# Reading a nanobody interface, one mutation at a time

The target is a DUF1150 domain-containing protein from Pseudomonadota: MLNDENTPRFDAEPIVYIRHLGADEVQDLVPANALEGIGRPEDLFIVSSADGQQLAIVEGRDAAFAAARLHDLTPVSVH

The starting binder is a nanobody of 121 residues: QVQLVESGGGLVQAGGSLRLSCAASGFTSNILAIYWYRQAPGKEREWVAAIDYSGGTTRYADSVKGRFTISRDNAKNTVYLQMNSLKPEDTAVYYCNVMERESPRLIINYWGQGTQVTVSA

Modelled complex:
């Protein structure tokens, strides 16, 4: 568990899964105007809820973890 | 705060049609795309259709191409999913999803509560 706080809120923090988006997924799921702001489209990660709901797309693995923590979520990497 | 309300779901016989609506409020100027997803019992939520907010470009999952049409009415701030030639495997809860840019590297997805579509044989 990655935690940037000393005292995590265990029973109030939903788990989210962070995984890399493959090239086919980016082509299907990321609109062209979103890519205009992205430096490395091959470095996009999806943040999903435990039941598979897509919550965010983030450029950079570390940024994806940080974004989850800022929203009081517990990120877990999925390989 | 973005709020999404889906409507138009119901019970329909195979071969029939339904039109789903997603009424959206609280939009900022950073909306990128609007999507329809669906989730059948015991299955993962899957993408169905998308419309890019700026250019109006539409995209569809292979399973619905030629049968479903996504469209947008900017004057009413509403997105539609026209579903034709419905099949029992289209039975699912249908969700509206808005993709909005939060910061240069962060794109957030907002979800509605969903509307049930049931297609009987």
């Amino acid at each position: 568990m990655l935690n940037d706080e000393n005292t995590p809120r265990f029973d109030a923090e939903p788990i989210v899964y962070i995984r890399h988006l493959g090239a086919d997924e980016v082509q299907d799921l990321v609109p062209a105007n979103a890519l205009e702001g992205i430096g490395r489209p091959e470095d996009l990660f999806i943040v999903s809820s435990a039941d598979g709901q897509q919550l965010a797309i983030v450029e950079g693995r570390d940024a994806a973890f940080a974004a989850a923590r800022l929203h009081d979520l517990t990120p877990v990497s999925v390989h | 705060q973005v709020q999404l309300v889906e409507s138009g779901g119901g019970l329909v016989q195979a071969g029939g049609s339904l039109r789903l609506s997603c009424a959206a409020s609280g939009f900022t100027s950073n909306i990128l795309a609007i999507y329809w997803y669906r989730q059948a019992p015991g299955k993962e939520r899957e993408w169905v259709a998308a419309i890019d907010y700026s250019g109006g470009t539409t995209r569809y999952a292979d399973s619905v191409k030629g049968r479903f049409t996504i469209s947008r009415d900017n004057a009413k701030n509403t997105v539609y999913l026209q579903m034709n030639s419905l099949k029992p495997e289209d039975t699912a809860v249908y969700y509206c999803n808005v993709m909005e840019r939060e910061s240069p590297r962060l794109i957030i997805n907002y979800w509605g509560q969903g509307t049930q579509v049931t297609v009987s044989a």

The site has two main parts. The nanobody's CDR1 loop faces the target's helix-and-loop stretch from Leu29 to Ala34, while CDR3 forms backbone hydrogen bonds with the target's strand at Leu55, Ile57 and Glu59. Numbering is sequential along each chain and follows no antibody scheme.

All structures and binding effects here are computed, and none has been measured. Every mutation is in the nanobody, and each mutant is compared with the incumbent, the best design up to that point.

## S54T

Ser54, in CDR2, only grazes the target's Asn33. What does threonine's extra methyl group do?

Prediction: The change is harmless. Thr54 hydrogen-bonds to Asn33, but this apparently adds little, and the starting design remains the incumbent.

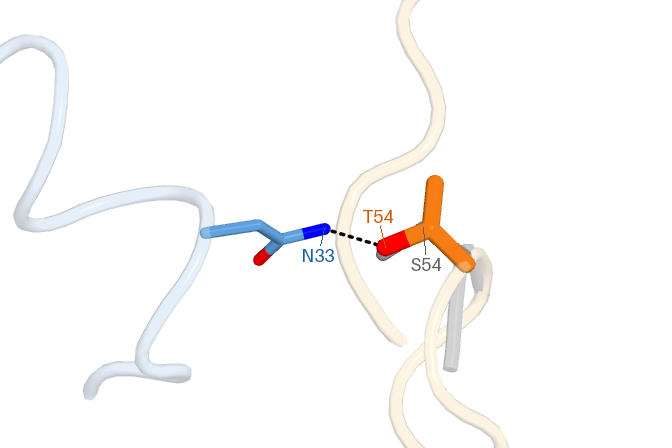
S54T beside target Asn33, with the old side chain gray, the new one orange and target residues blue. The close-ups each come from a single predicted structure, whose polar contacts are dashed; a bond that most other predictions lack is treated as absent in the text.

## M99W

Met99, in CDR3, rests against the target's Pro31. How does a bulky tryptophan fare?

Prediction: It is harmless too. Trp99 reaches target Gln54 and Ile57 as well as Pro31, so there seems to be room, but the wider contact brings no advantage. Methionine stays.

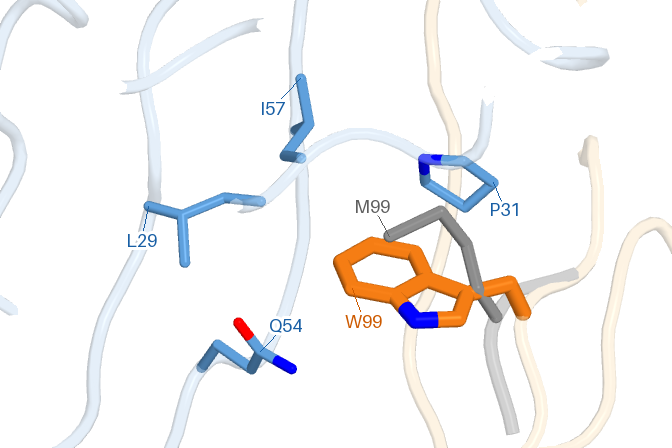
M99W with target Leu29, Pro31, Gln54 and Ile57.

## D52S

Asp52, in CDR2, has no persistent contact with the target. What happens with a smaller, neutral serine?

Prediction: The mutation is very harmful, and no reliable binding arrangement emerges. The contacts do not explain this, though aspartate may help shape its loop.

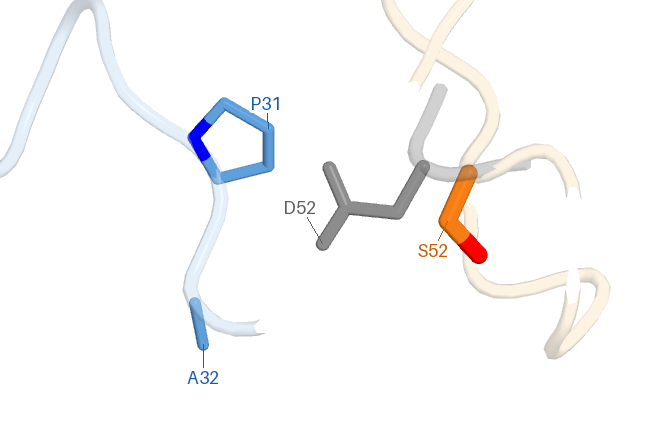
D52S near target Pro31 and Ala32.

## R105N

Arg105, in CDR3, lies against the target's Glu59, and their backbones share a hydrogen bond. Does swapping in an uncharged asparagine matter?

Prediction: Binding is expected to be about the same. Asn105 keeps both contacts, suggesting that the backbone matters more than the charge. Arginine is retained.

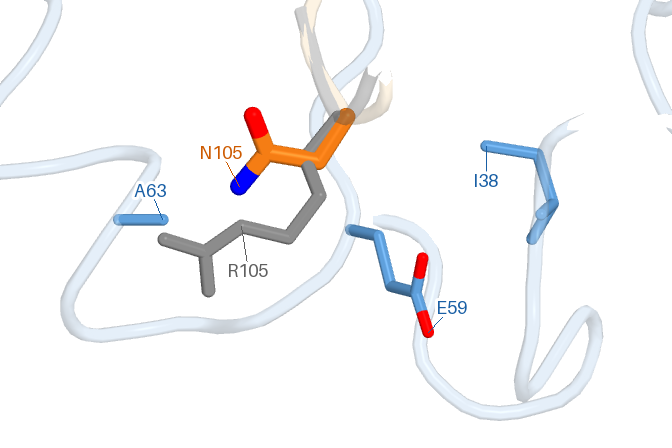
R105N with target Ile38, Glu59 and Ala63.

## I107L

Ile107, in CDR3, meets the target's Ile57 through both packing and a backbone hydrogen bond. What comes of moving the side chain's branch one carbon outward?

Prediction: Leucine is helpful, and this mutant becomes the incumbent. Both contacts persist, while binder Leu32 loses its backbone hydrogen bond to target Asn33. The contacts show no obvious gain; leucine's shape may simply suit this hydrophobic spot better.

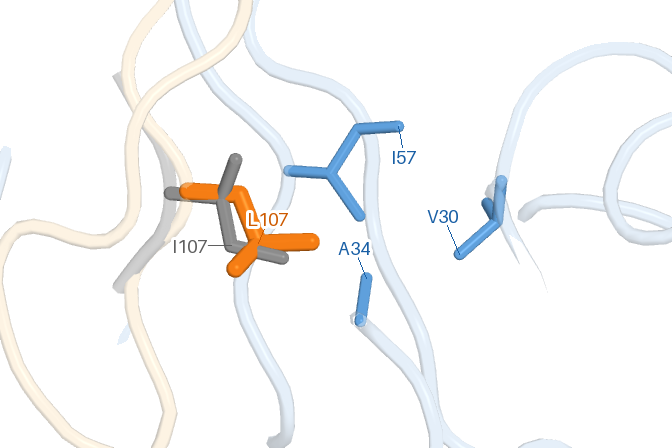
I107L with target Val30, Ala34 and Ile57.

## A33G

Ala33, in CDR1, sits against the target's Pro31. What follows from removing its methyl group?

Prediction: The removal is helpful and is carried forward alongside I107L. Gly33 hardly reaches Pro31, but binder Asp52 gains a hydrogen bond to the backbone of target Ala32. The extra room or flexibility may let the neighbouring loops settle against the target.

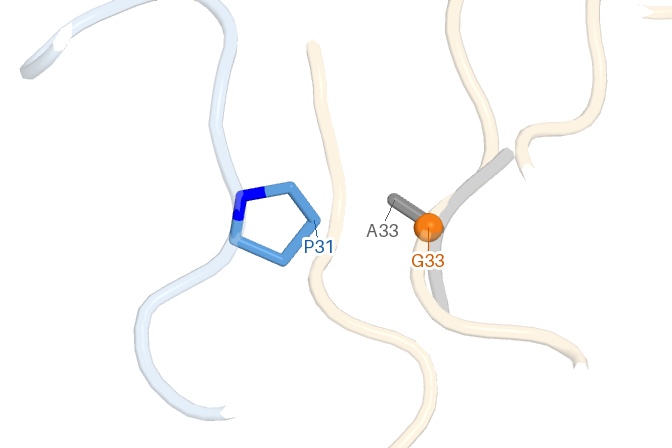
A33G beside target Pro31.

## N97G

Asn97, at the base of CDR3, just brushes the target's Gln54. How does glycine compare?

Prediction: This mutation is helpful, and it joins I107L and A33G in the incumbent. Gly97 has no lasting target contact. However, binder Arg45, in the framework, now packs against target Asp51 and forms a salt bridge and a backbone hydrogen bond with it. Removing the side chain plausibly lets the framework approach more closely.

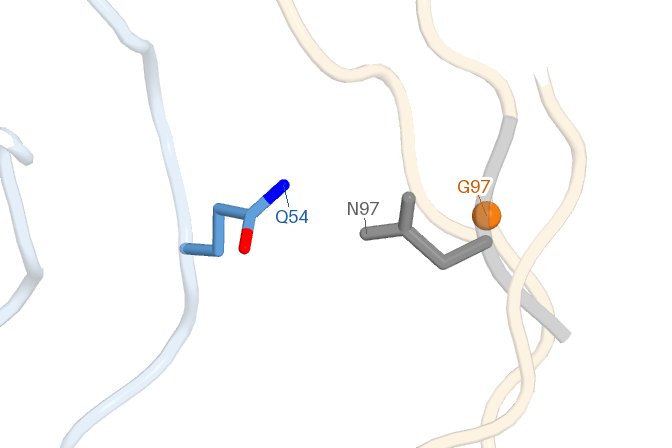
N97G beside target Gln54.

## N109S

Asn109, in CDR3, packs against target Gln54 and Leu55, hydrogen-bonding to the first and pairing backbones with the second. What does a shorter polar residue do?

Prediction: Serine proves harmless but is not adopted. It loses the packing and keeps both hydrogen bonds, which are probably this position's main contribution.

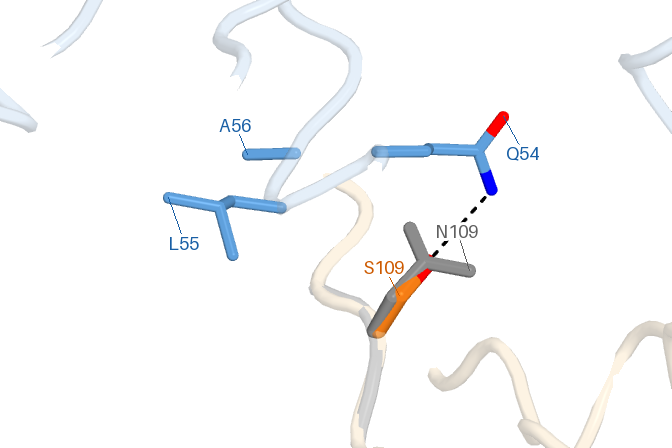
N109S with target Gln54, Leu55 and Ala56.

## R59S

Arg59, in CDR2, lies against target Asp28 and hydrogen-bonds to the backbones of Gln27 and Asp28. What is the effect of serine here?

Prediction: The effect is strongly harmful. Ser59 scarcely reaches Asp28 and makes neither bond. Elsewhere, binder Leu32 leaves target Pro31, binder Arg101 loses a hydrogen bond to target Asn33, and binder Arg105 loses a salt bridge to target Glu59. Arginine's long reach seems to steady the wider interface.

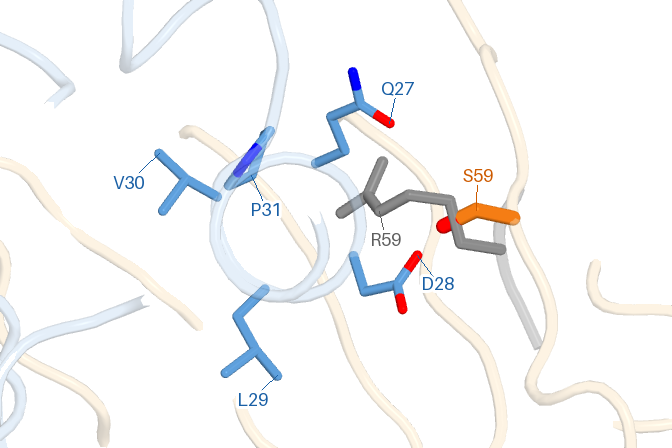
R59S with target Gln27 through Pro31.

## L107R

Leu107 now packs against target Ala34 and Ile57 and pairs with the Ile57 backbone. How does a long, positive arginine fare?

Prediction: Arginine is very harmful, leaving the complex without a dependable orientation. A charged group is probably costly among these nonpolar neighbours.

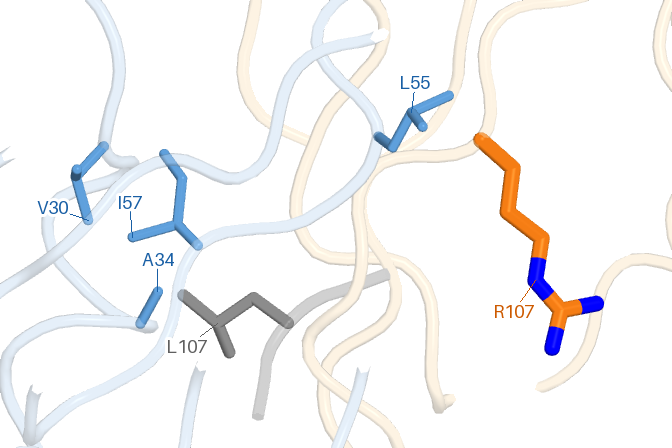
L107R, laid onto the incumbent's pose, with target Val30, Ala34, Leu55 and Ile57.

## L107Y

Tyrosine puts a hydroxyl-bearing ring where Leu107 meets target Ala34 and Ile57. What does that do to binding?

Prediction: It does severe harm, and the mutant cannot be placed with confidence. The ring may be too large, or its hydroxyl awkward to bury.

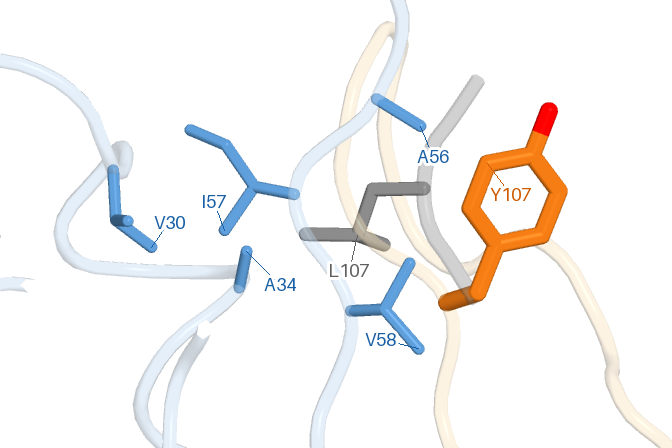
L107Y with target Val30, Ala34, Ala56, Ile57 and Val58.

## L107F

Phenylalanine offers target Ala34 and Ile57 a wholly nonpolar ring in place of Leu107. How is it received?

Prediction: This ring is also very harmful. Phe107 keeps the backbone bond to Ile57 but packs against target Leu55 and Ala56 instead, and the nanobody binds in a different pose. With no hydroxyl to blame, size and shape are the likelier problem for both rings.

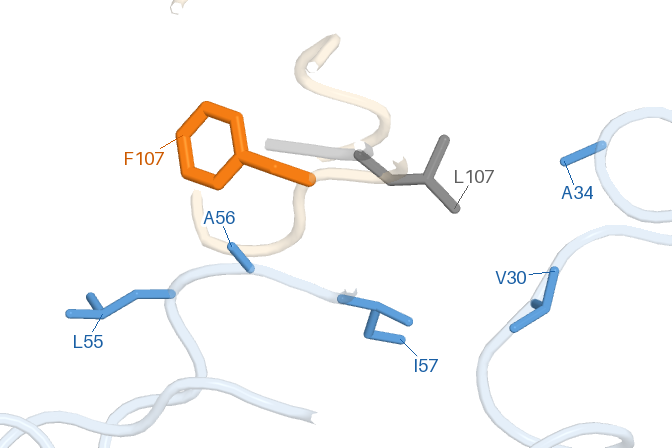
L107F with target Val30, Ala34, Leu55, Ala56 and Ile57.

## M99L

In the incumbent, Met99 contacts both Pro31 and Ile57 of the target. What happens with leucine, another hydrophobic residue?

Prediction: The exchange is highly harmful and yields no trustworthy pose. Leucine may be too short to span the two parts of the site, as methionine does and tryptophan did in the starting design.

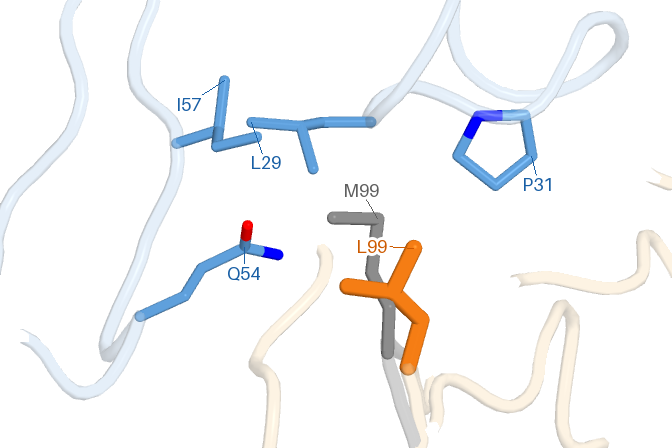
M99L, laid onto the incumbent's pose, with target Leu29, Pro31, Gln54 and Ile57.

## A50D

Ala50, in CDR2, makes only glancing contact with the target's Asp28. What does an aspartate bring?

Prediction: It brings substantial harm. Asp50 still only grazes Asp28, but other contacts shift. Binder Leu32 trades packing on target Pro31 for a backbone bond to Asn33, binder Tyr35 moves its packing from target Leu29 to Pro31, and binder Arg45 loses its backbone bond to target Asp51. Repulsion between Asp50 and Asp28 is a plausible cause.

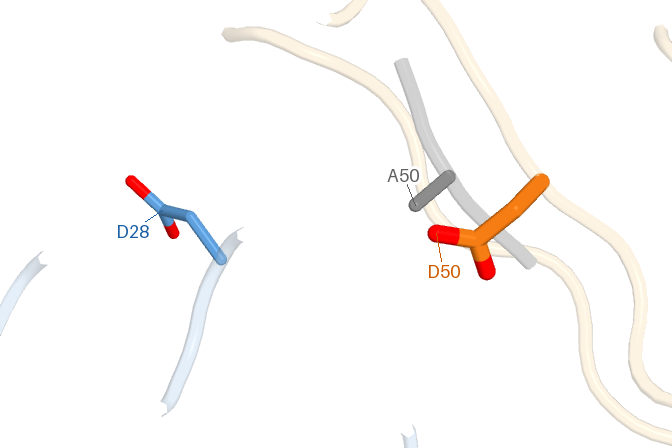
A50D beside target Asp28.

## M99Q

Glutamine is close in length to Met99, which spans target Pro31 and Ile57, but ends in an amide. How does it compare?

Prediction: Glutamine is very harmful, with no convincing complex found. Its polar tip probably suits these hydrophobic partners poorly, so the position appears to need both reach and nonpolar surface.

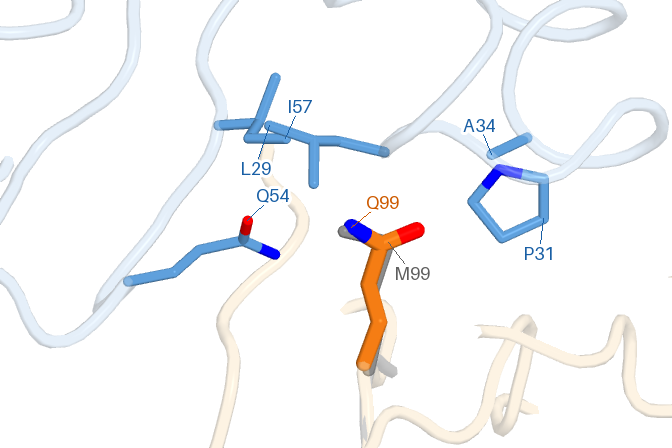
M99Q, laid onto the incumbent's pose, with target Leu29, Pro31, Ala34, Gln54 and Ile57.

## Y35N

Tyr35, in CDR1, packs against the target's Leu29 and hydrogen-bonds to its backbone. What results from a smaller hydrogen-bonding residue?

Prediction: The mutation is harmful, though less so than M99Q. Asn35 hardly touches Leu29, and binder Arg45 loses its contacts with target Asp51. Binder Asn109 gains a bond to the backbone of target Gln54, evidently too little to compensate. Asparagine likely lacks the reach to do either of tyrosine's jobs.

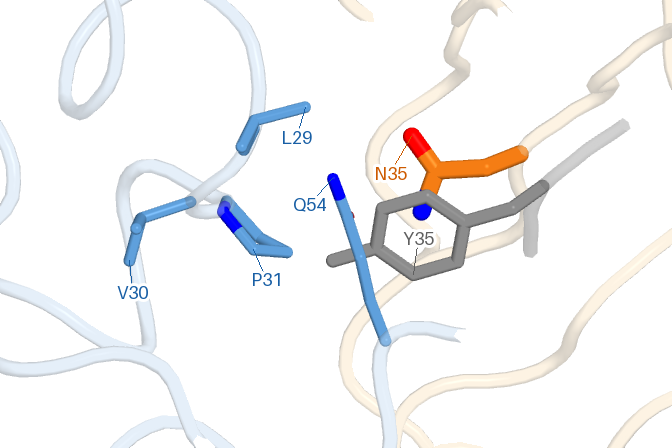
Y35N with target Leu29, Val30, Pro31 and Gln54.

## L107E

Glutamate brings a negative charge to the spot where Leu107 contacts target Ala34 and Ile57. What is the result?

Prediction: The harm is large, and no pose is well supported. Like arginine, glutamate probably pays heavily for leaving water to face a nonpolar patch.

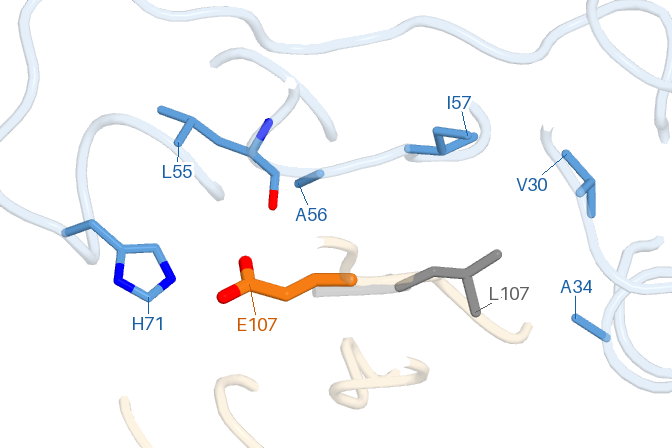
L107E with target Val30, Ala34, Leu55, Ala56, Ile57 and His71.

## D52I

Asp52 now rests against target Pro31 and hydrogen-bonds to the backbone of Ala32. How does a hydrophobic isoleucine fare?

Prediction: Isoleucine is severely harmful, and the binding arrangement becomes uncertain. Its side chain cannot hydrogen-bond. Since serine also fared badly before that bond appeared, aspartate may additionally support the loop's shape.

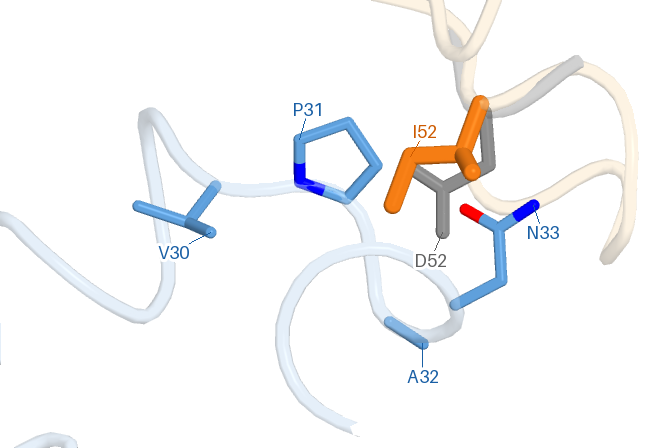
D52I, laid onto the incumbent's pose, with target Val30 through Asn33.

## R59Q

Arg59 bonds to the backbones of target Gln27 and Asp28. What happens with glutamine, a fairly long but neutral hydrogen-bond donor?

Prediction: This substitution is very harmful and gives no credible pose. Taken with serine, it suggests that polarity alone cannot replace arginine's length, charge and multiple donors.

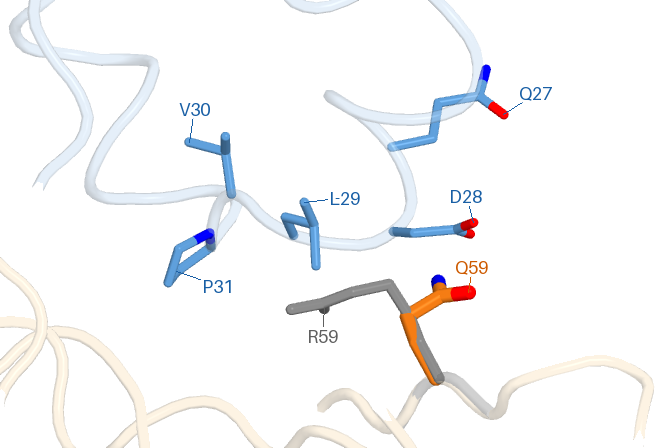
R59Q, laid onto the incumbent's pose, with target Gln27 through Pro31.

## The resulting design

The best design carries A33G, N97G and I107L. It is predicted to bind far better than the starting nanobody, with a confidently modelled interface.

Its sequence is: QVQLVESGGGLVQAGGSLRLSCAASGFTSNILGIYWYRQAPGKEREWVAAIDYSGGTTRYADSVKGRFTISRDNAKNTVYLQMNSLKPEDTAVYYCGVMERESPRLLINYWGQGTQVTVSA

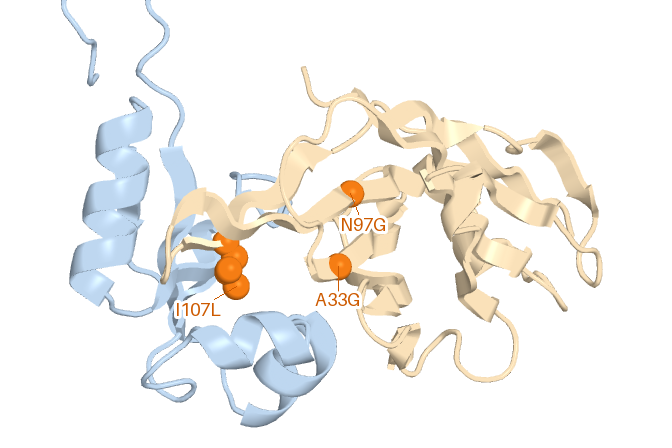
The final complex, with the target pale blue, the binder pale orange and the changed side chains as orange spheres.

## What this target wants

The predictions favor a CDR3 that runs along the target's strand, with binder positions 105, 107 and 109 pairing with the backbones of target Glu59, Ile57 and Leu55. Positions 105 and 109 tolerate smaller polar residues. Position 107 prefers a medium aliphatic side chain, leucine over isoleucine, and position 99 a long, largely nonpolar one spanning target Pro31 and Ile57.

Along the target's stretch from Gln27 to Ala32, the predictions favor keeping binder Tyr35, Asp52 and Arg59, each of which hydrogen-bonds to the target's backbone. They also favor glycine at binder positions 33 and 97, apparently to let Asp52 reach target Ala32 and Arg45 reach target Asp51.

The changes predicted to weaken binding, and so to avoid, are charges or rings at 107, leucine or glutamine at 99, aspartate at 50, and the tested replacements for Tyr35, Asp52 and Arg59.